Side-chain substitutions in a nanobody against a bacterial NTF2 family protein

The target is a bacterial protein of the nuclear transport factor 2 (NTF2) family, or possibly one domain of it, and the binder is a nanobody of 116 residues. All structures and outcomes here are computed rather than measured, with each effect judged by comparing modelled interfaces.

Target sequence: MDHRQVWERYAQSWKVKTAKEKRALFAESLSPECVYQDPLQRCAGFEELEAYMLAFHQQIPGGHFVTKRFRTHHDKSIAEWDMCGADGQVLGDGVSFGEYDAAGRLVRMTGFFDVPDPQ

Starting nanobody: QVQLVESGGGLVRTGGSLRLSCAASGSGTVLVLVKWYRQAPGLQREWIATIRLNGRTEYASSVEGRFTGSRENEETVYLYLNNLEPEDTAVYYCEVIGFFSKSSYWGQGTQVTVSS

A model of the two together, with the target as the first chain:
Amino acid sequence: MDHRQVWERYAQSWKVKTAKEKRALFAESLSPECVYQDPLQRCAGFEELEAYMLAFHQQIPGGHFVTKRFRTHHDKSIAEWDMCGADGQVLGDGVSFGEYDAAGRLVRMTGFFDVPDPQ
Amino acid sequence: QVQLVESGGGLVRTGGSLRLSCAASGSGTVLVLVKWYRQAPGLQREWIATIRLNGRTEYASSVEGRFTGSRENEETVYLYLNNLEPEDTAVYYCEVIGFFSKSSYWGQGTQVTVSS
């Protein structure tokens, strides 16, 4: 799989509902030693990432990410995405940086999106 | 609409302790990122602690070692205030940031008063 195909499997793992479905997509797209990070939390490995994704769906049922632009070179990628609700409405957007290991699996996923500032 | 309730404030003597709580009123609410602030009379609001969804914490230097944050569950967090001093007198607020929220949510605050 090329980087775009790996990224889209990973993005789909946010959309599928169950832990079992998420783990199946993790096995196809992610290193077991992956580290996910965004402005809200850091998740190391599959267990922490799965729990975070389930909490995301608890608050935003059917929430998912649609890649709008994807660029890659060497072992890096950058993805611009919309965060969509269950009916496809755009609820947010952001950018993610990806790093891939020698097997072509995502090993680092770093998301950037706006977070409300108290001041 | 998320509604947050801070509680656990009160009057204590110097050296005393209190437990503050920040809880959501409403089903399905996840307190993804919780920040504690305080505001003493005539001063700017001051950040003092952050509690993340996975329970990791960060503290302002002014309270580190004396205050401890913990997460009860996805809907409730605590802030333990120990070895309180008169300068800790303030209204304490929690701010909650959810997944992709357009704004943060604030409670009404809880008063902490530390007497000599």

Residues are numbered sequentially along each chain, with no antibody numbering scheme. All three binding loops of the starting design meet the target. In CDR1, V30 lies against target Q58 and Q59, while V32 and L33 rest on target L40. In CDR2, R52 hydrogen-bonds to the backbone of target L40, the backbones of L53 and N54 bond to target Q41, and R56 sits near the like-charged target R42. In CDR3, I97 meets target P116, F99 lies along the helix bearing target Y52, A55, F56 and Q59, and F100 reaches into a hydrophobic pocket. Every substitution is made in the nanobody, on the running best, which at first is this design.

1. F100M and S101D alter CDR3, where F100 sits among target F56, F65, W81, M83 and F113, and S101 grazes target P116. The design comes out behind in the prediction and is set aside. M100 keeps target W81, M83 and F113 and reaches G92 and D93, but loses F56 and F65, while D101 makes only glancing contact. A flexible thioether may suit this aromatic pocket less well than a ring, although the aspartate could share the blame.

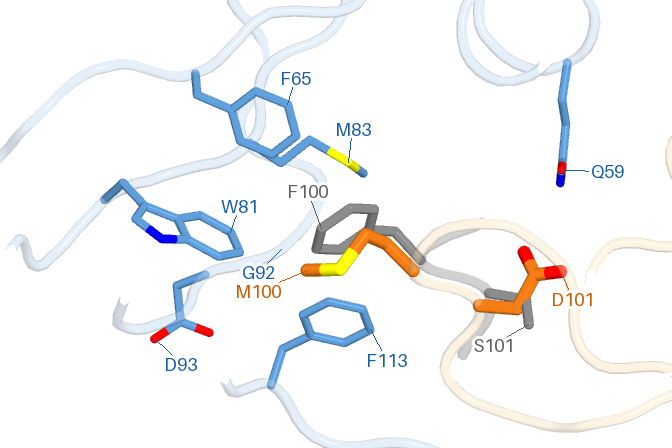
F100M and S101D near target Q59, F65, W81, M83 and F113, with old side chains gray, new ones orange and target residues blue. Each close-up shows one of several predicted models, with close polar atoms joined by dashes; the text counts only contacts that most of the models share.

2. S103A removes the hydroxyl from a CDR3 serine that only brushes target P116. Predicted affinity is essentially unchanged, and the running best stands. Alanine makes the same faint contact, so the hydroxyl probably contributes little.

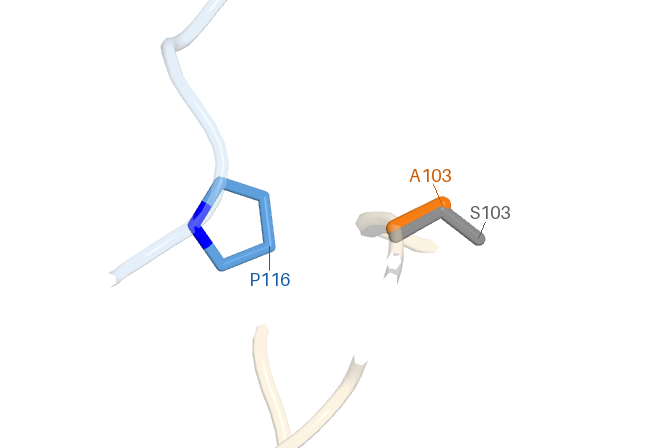
S103A beside target P116.

3. F100W enlarges the ring in the pocket around target F56, W81 and F113, and S101I replaces the serine near target P116. By the model, this design is less likely to bind, and it is dropped. W100 retains the phenylalanine's partners and adds target I60, G92 and D93, and nanobody K35 gains a salt bridge to target D117. I101 stays peripheral. These added contacts do not explain the decline, which cannot be assigned to either substitution.

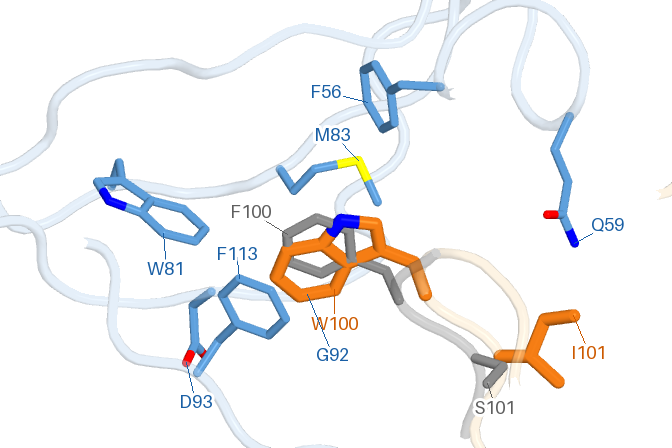
F100W and S101I with target F56, Q59, W81, M83 and F113.

4. G28P in CDR1 accompanies F99L and S101R in CDR3. G28 skims target Q58 and Q59, and S101 skims P116. F99 contacts target L40, Y52, A55, F56 and Q59, bonding to the last through its backbone. The combination falls far behind in the prediction and is discarded. The model cannot place the nanobody reliably, so there are no new contacts to interpret. A stiffened CDR1, the lost ring or the added charge could each be responsible.

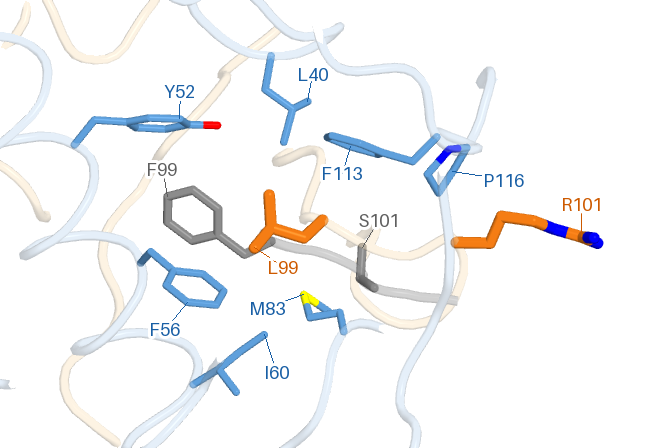
F99L and S101R with target L40, Y52, F56 and P116.

5. G98M adds a side chain to a CDR3 position that has only marginal contact with target L40 and Q59. The substitution is expected to enhance affinity, and this design becomes the running best. M98 lies against target Q59, and nanobody E74 now meets target Q58. Methionine probably covers helix surface that glycine leaves open, and replacing glycine may also steady the loop.

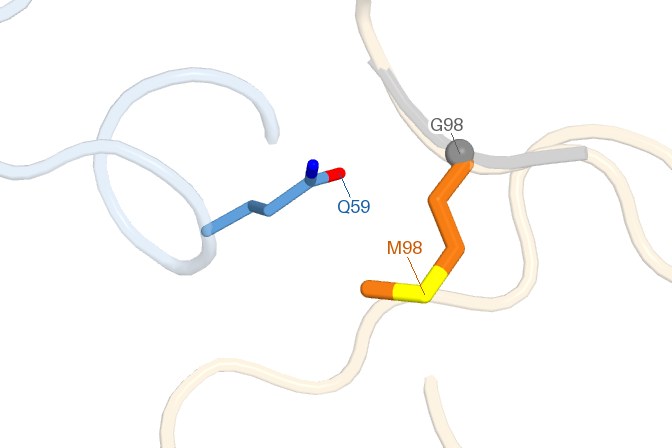
G98M beside target Q59.

6. L53D puts a charge in CDR2, where leucine rests against target Y52 and bonds through its backbone to target Q41. A large reduction in affinity is predicted, so leucine stays. D53 hydrogen-bonds to target Q41 but loses the Y52 contact, and the backbone bonds from nanobody positions 53 and 54 give way to other hydrogen bonds. These probably cannot repay the loss of nonpolar contact and the cost of stripping water from a carboxylate.

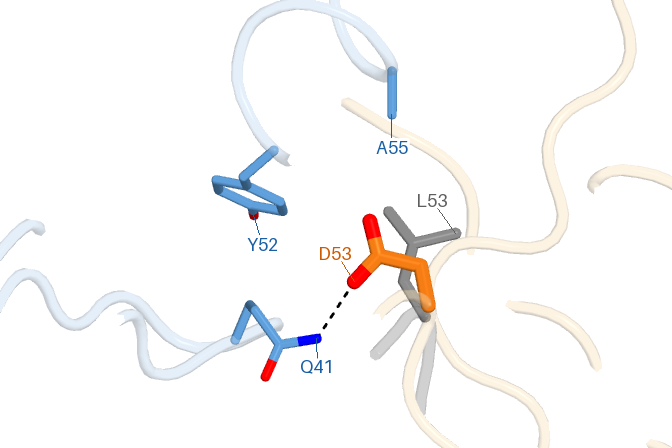
L53D with target Q41, Y52 and A55.

7. F100L, made alone, exchanges the ring among target F56, F65, W81, M83 and F113 for a branched aliphatic group. The design comes out behind in the prediction and is not kept. L100 touches target I60, M83 and L91 but none of the aromatic residues, and nanobody N54 loses its backbone bond to target Q41. Hydrophobicity alone seems insufficient, and the ring's reach and flat shape probably matter.

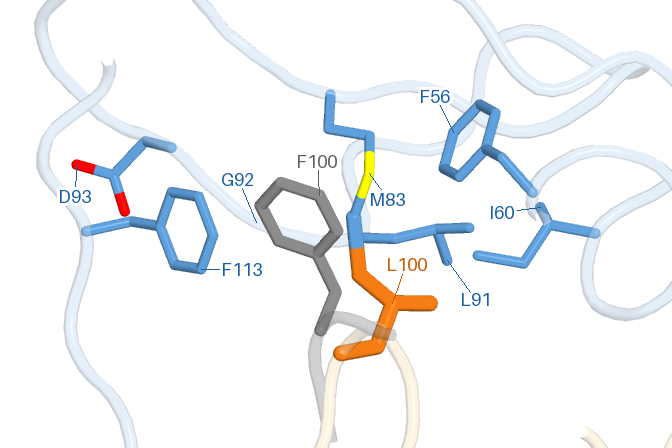
F100L with target F56, I60, M83, L91 and F113.

8. F100G removes the side chain from the same aromatic pocket altogether. The model rates binding as less likely, and phenylalanine is retained. G100 merely grazes target M83 and L91. Nanobody L53 also loses its backbone bond to target Q41, and M98 its contact with target Q59, suggesting that the buried ring helps hold the rest of the interface in position.

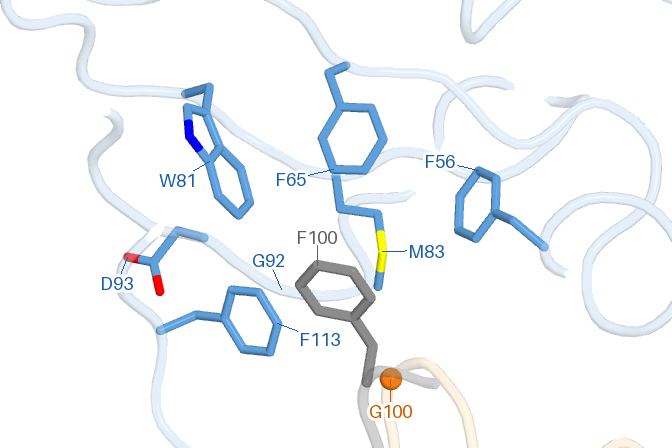
F100G with target F56, F65, W81, M83 and F113.

9. V30I, F99Y and F100W each enlarge a contact residue. V30 meets target Q58 and Q59, F99 lies along the helix from target Y52 to Q59, and F100 occupies the pocket. Together they are expected to reduce affinity sharply, and none is kept. No dependable binding position emerges. Crowding by neighbouring enlarged rings is plausible, but no single cause can be identified.

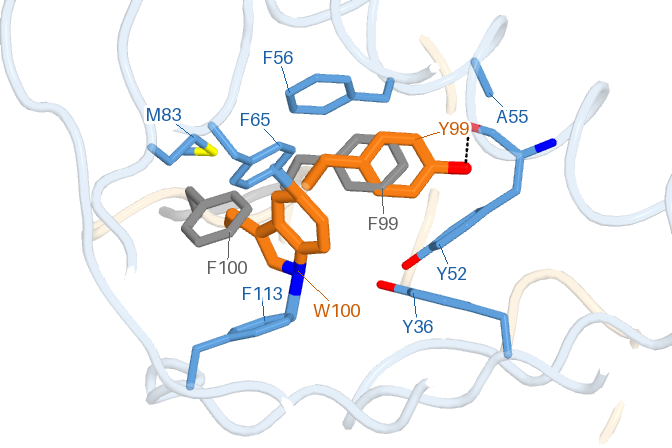
F99Y and F100W with target Y52, A55, F56, F65 and F113.

10. R52H and N54W in CDR2 are combined with F99G. R52 bonds to the backbone of target L40, N54 contacts and bonds to target Q41, and F99 covers target Y52, A55, F56 and Q59. This design is far less likely to bind, by the model, and is rejected. Its placement on the target is too uncertain to read. Histidine may be too short to make arginine's bond, and glycine cannot cover the helix, but their effects are inseparable from the tryptophan's.

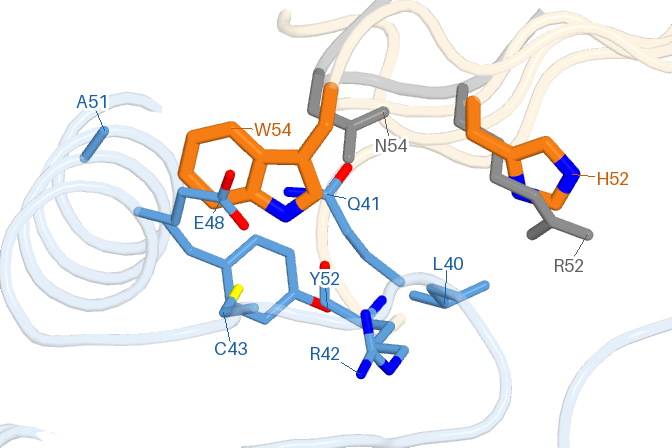
N54W and R52H, laid onto the earlier design's pose, with target L40, Q41, R42, E48 and Y52.

11. N54Y, F99L and S103K replace the asparagine at target Q41, the ring against target Y52, A55, F56 and Q59, and the serine near target P116. The prediction puts this design well behind, leaving the running best in place. Y54 keeps its backbone bond and adds target E48 and A51, while K103 stays marginal. L99 loses target A55, nanobody V32 shifts from target L40 to Y52, and F100 loses target W81. Every design so far that replaces F99 fares much worse, which casts suspicion on F99L without isolating it.

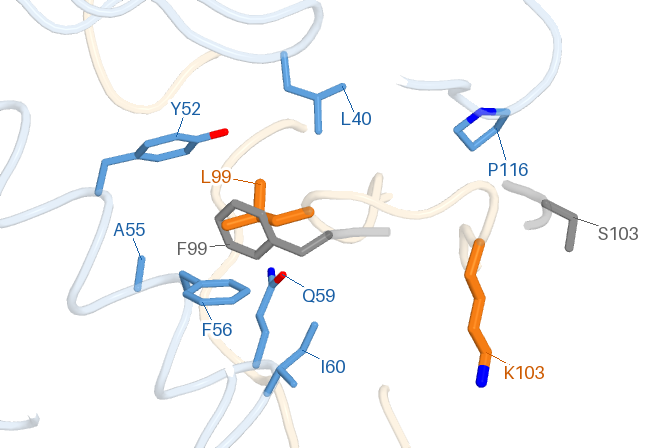
F99L and S103K with target Y52, A55, F56, Q59 and P116.

12. S101A trims the CDR3 serine that follows F100 and lightly touches target P116. The design comes out level in the prediction and is not adopted. Alanine remains just as peripheral, so this hydroxyl also appears dispensable.

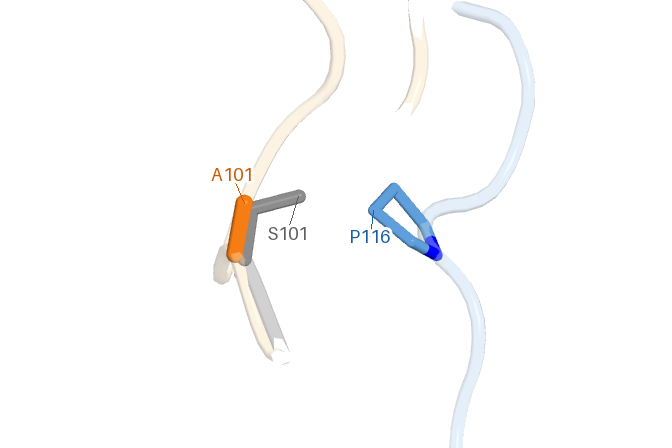
S101A beside target P116.

13. M98G removes the methionine lying against target Q59, and S103E places an acid at the position skimming target P116. Affinity is expected to fall, and the running best is unchanged. G98 returns to faint contact with target L40 and Q59, nanobody E74 loses its contact with target Q58, and E103 gains nothing. Undoing the gain of design 5 is the simplest explanation, though the glutamate may contribute.

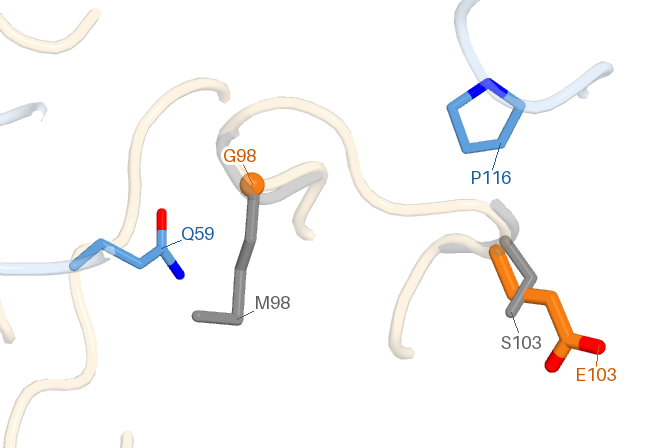
M98G and S103E with target Q59 and P116.

14. L53F, N54Y and R56E remodel CDR2. L53 rests against target Y52, both L53 and N54 bond through their backbones to target Q41, and R56 has no stable partner. The design comes out ahead in the prediction, and all three substitutions enter the running best. The backbone bonds survive, and F53 spreads over target Q41, Y52 and A55. Y54 contacts target Q41 and E48 and hydrogen-bonds to the backbone of target E48 and Y52. E56 bonds to target Q41, and nanobody R52 gains a bond to the backbone of target P39. Broader aromatic coverage and an acid near target R42 may both help, but the credit cannot be divided.

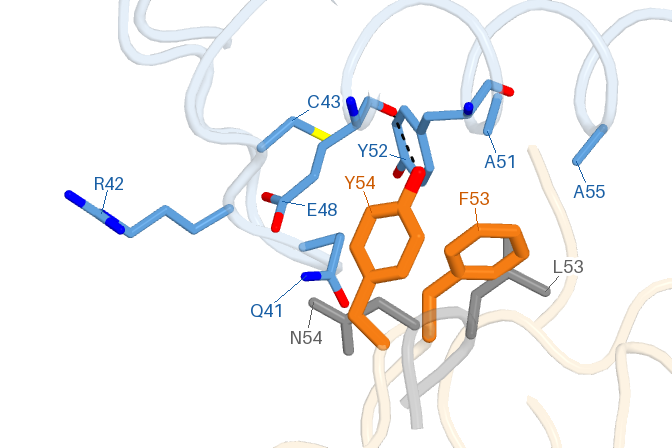
N54Y and L53F with target Q41, R42, E48, Y52 and A55.

15. S103G deletes the side chain at the fringe of the interface near target P116. The model finds no appreciable difference, so serine stays. Glycine retains the slight contact, and, like alanine before it, suggests that this position needs no particular side chain.

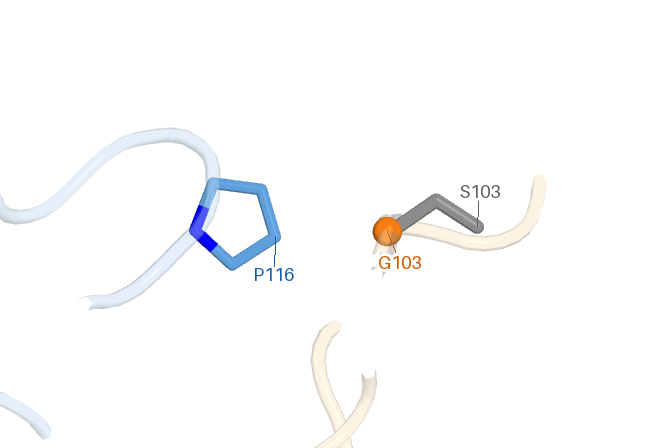
S103G beside target P116.

16. V30I, E56P and S101R change all three loops. V30 touches target Q58, E56 hydrogen-bonds to target Q41, and S101 grazes target P116. The set is expected to reduce affinity and is not carried forward. I30 extends to target Q59 and R101 remains peripheral, but P56 has no lasting contact. Nanobody R52 and Y54 lose their bonds to the backbone of target P39 and E48, respectively. Proline may disturb the hydrogen bonding of CDR2, although it is not tested alone.

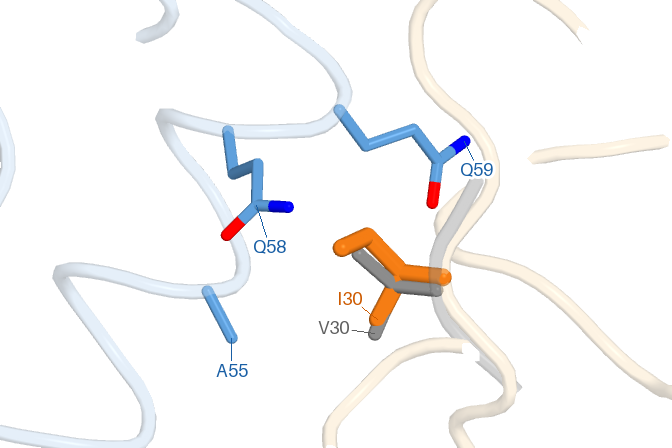
V30I with target A55, Q58 and Q59.

17. V32P replaces a CDR1 valine resting on target L40 and Y52. Y54F removes the hydroxyl from the tyrosine that contacts target Q41 and E48 and bonds to the backbone of target E48 and Y52. By the model, this design is more likely to bind, and it becomes the running best. P32 only skims target Q59. F54 gives up the tyrosine's bonds to the helix, keeps its backbone bond to target Q41 and adds target A51. In CDR3, I97 gains contact with target P116, F100 with target W14, and K102 with target D114. The nanobody may settle into a closer fit, but neither substitution can be credited alone.

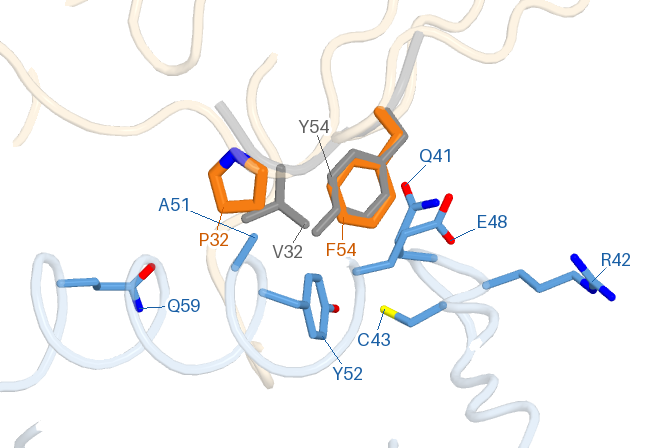
Y54F and V32P with target Q41, E48, A51, Y52 and Q59.

Design 17 is the best overall. It carries V32P, L53F, N54F, R56E and G98M, and comes out far ahead of the start in the prediction, with a confidently modelled interface. That interface also includes a salt bridge from nanobody K102 to target D114, and contacts from framework Y37 and W47 to target Q119.

Final nanobody: QVQLVESGGGLVRTGGSLRLSCAASGSGTVLPLVKWYRQAPGLQREWIATIRFFGETEYASSVEGRFTGSRENEETVYLYLNNLEPEDTAVYYCEVIMFFSKSSYWGQGTQVTVSS

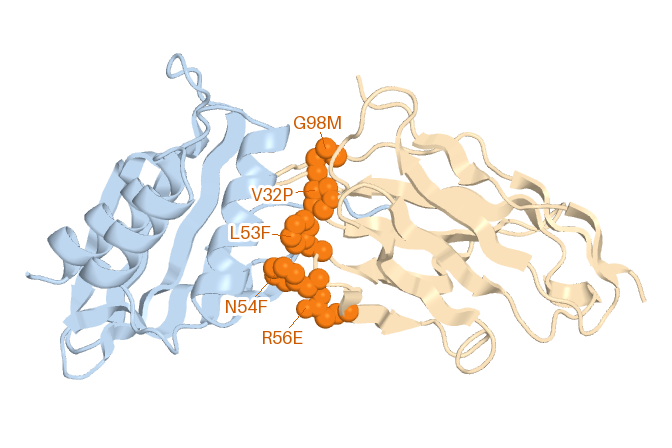
The final complex, with the target pale blue, the nanobody pale orange and the side chains that differ from the start as orange spheres.

Against this target, the predictions favor a nanobody that presents aromatic rings to the pocket and the adjoining helix. Phenylalanine is preferred at position 100, among target W14, F56, F65, M83 and F113. Leucine and glycine do worse there, as do the designs containing methionine or tryptophan. F99, along target Y52 to Q59, is best left intact, although its replacements are only tested with other changes. Methionine is favored over glycine at position 98, against target Q59.

In CDR2, the predictions favor a hydrophobic residue at position 53 and a ring at 54, covering target Q41 and the helix from E48 to A55 while keeping their backbone bonds to Q41. Around them, the best design uses R52 to bind the backbone of target P39 and L40, E56 to bind target Q41, and proline at position 32. Positions 101 and 103 tolerate small residues without predicted gain. The changes to avoid are aspartate at 53, loss of the rings at 99 and 100 and, more tentatively, enlargement of those rings or proline at 56.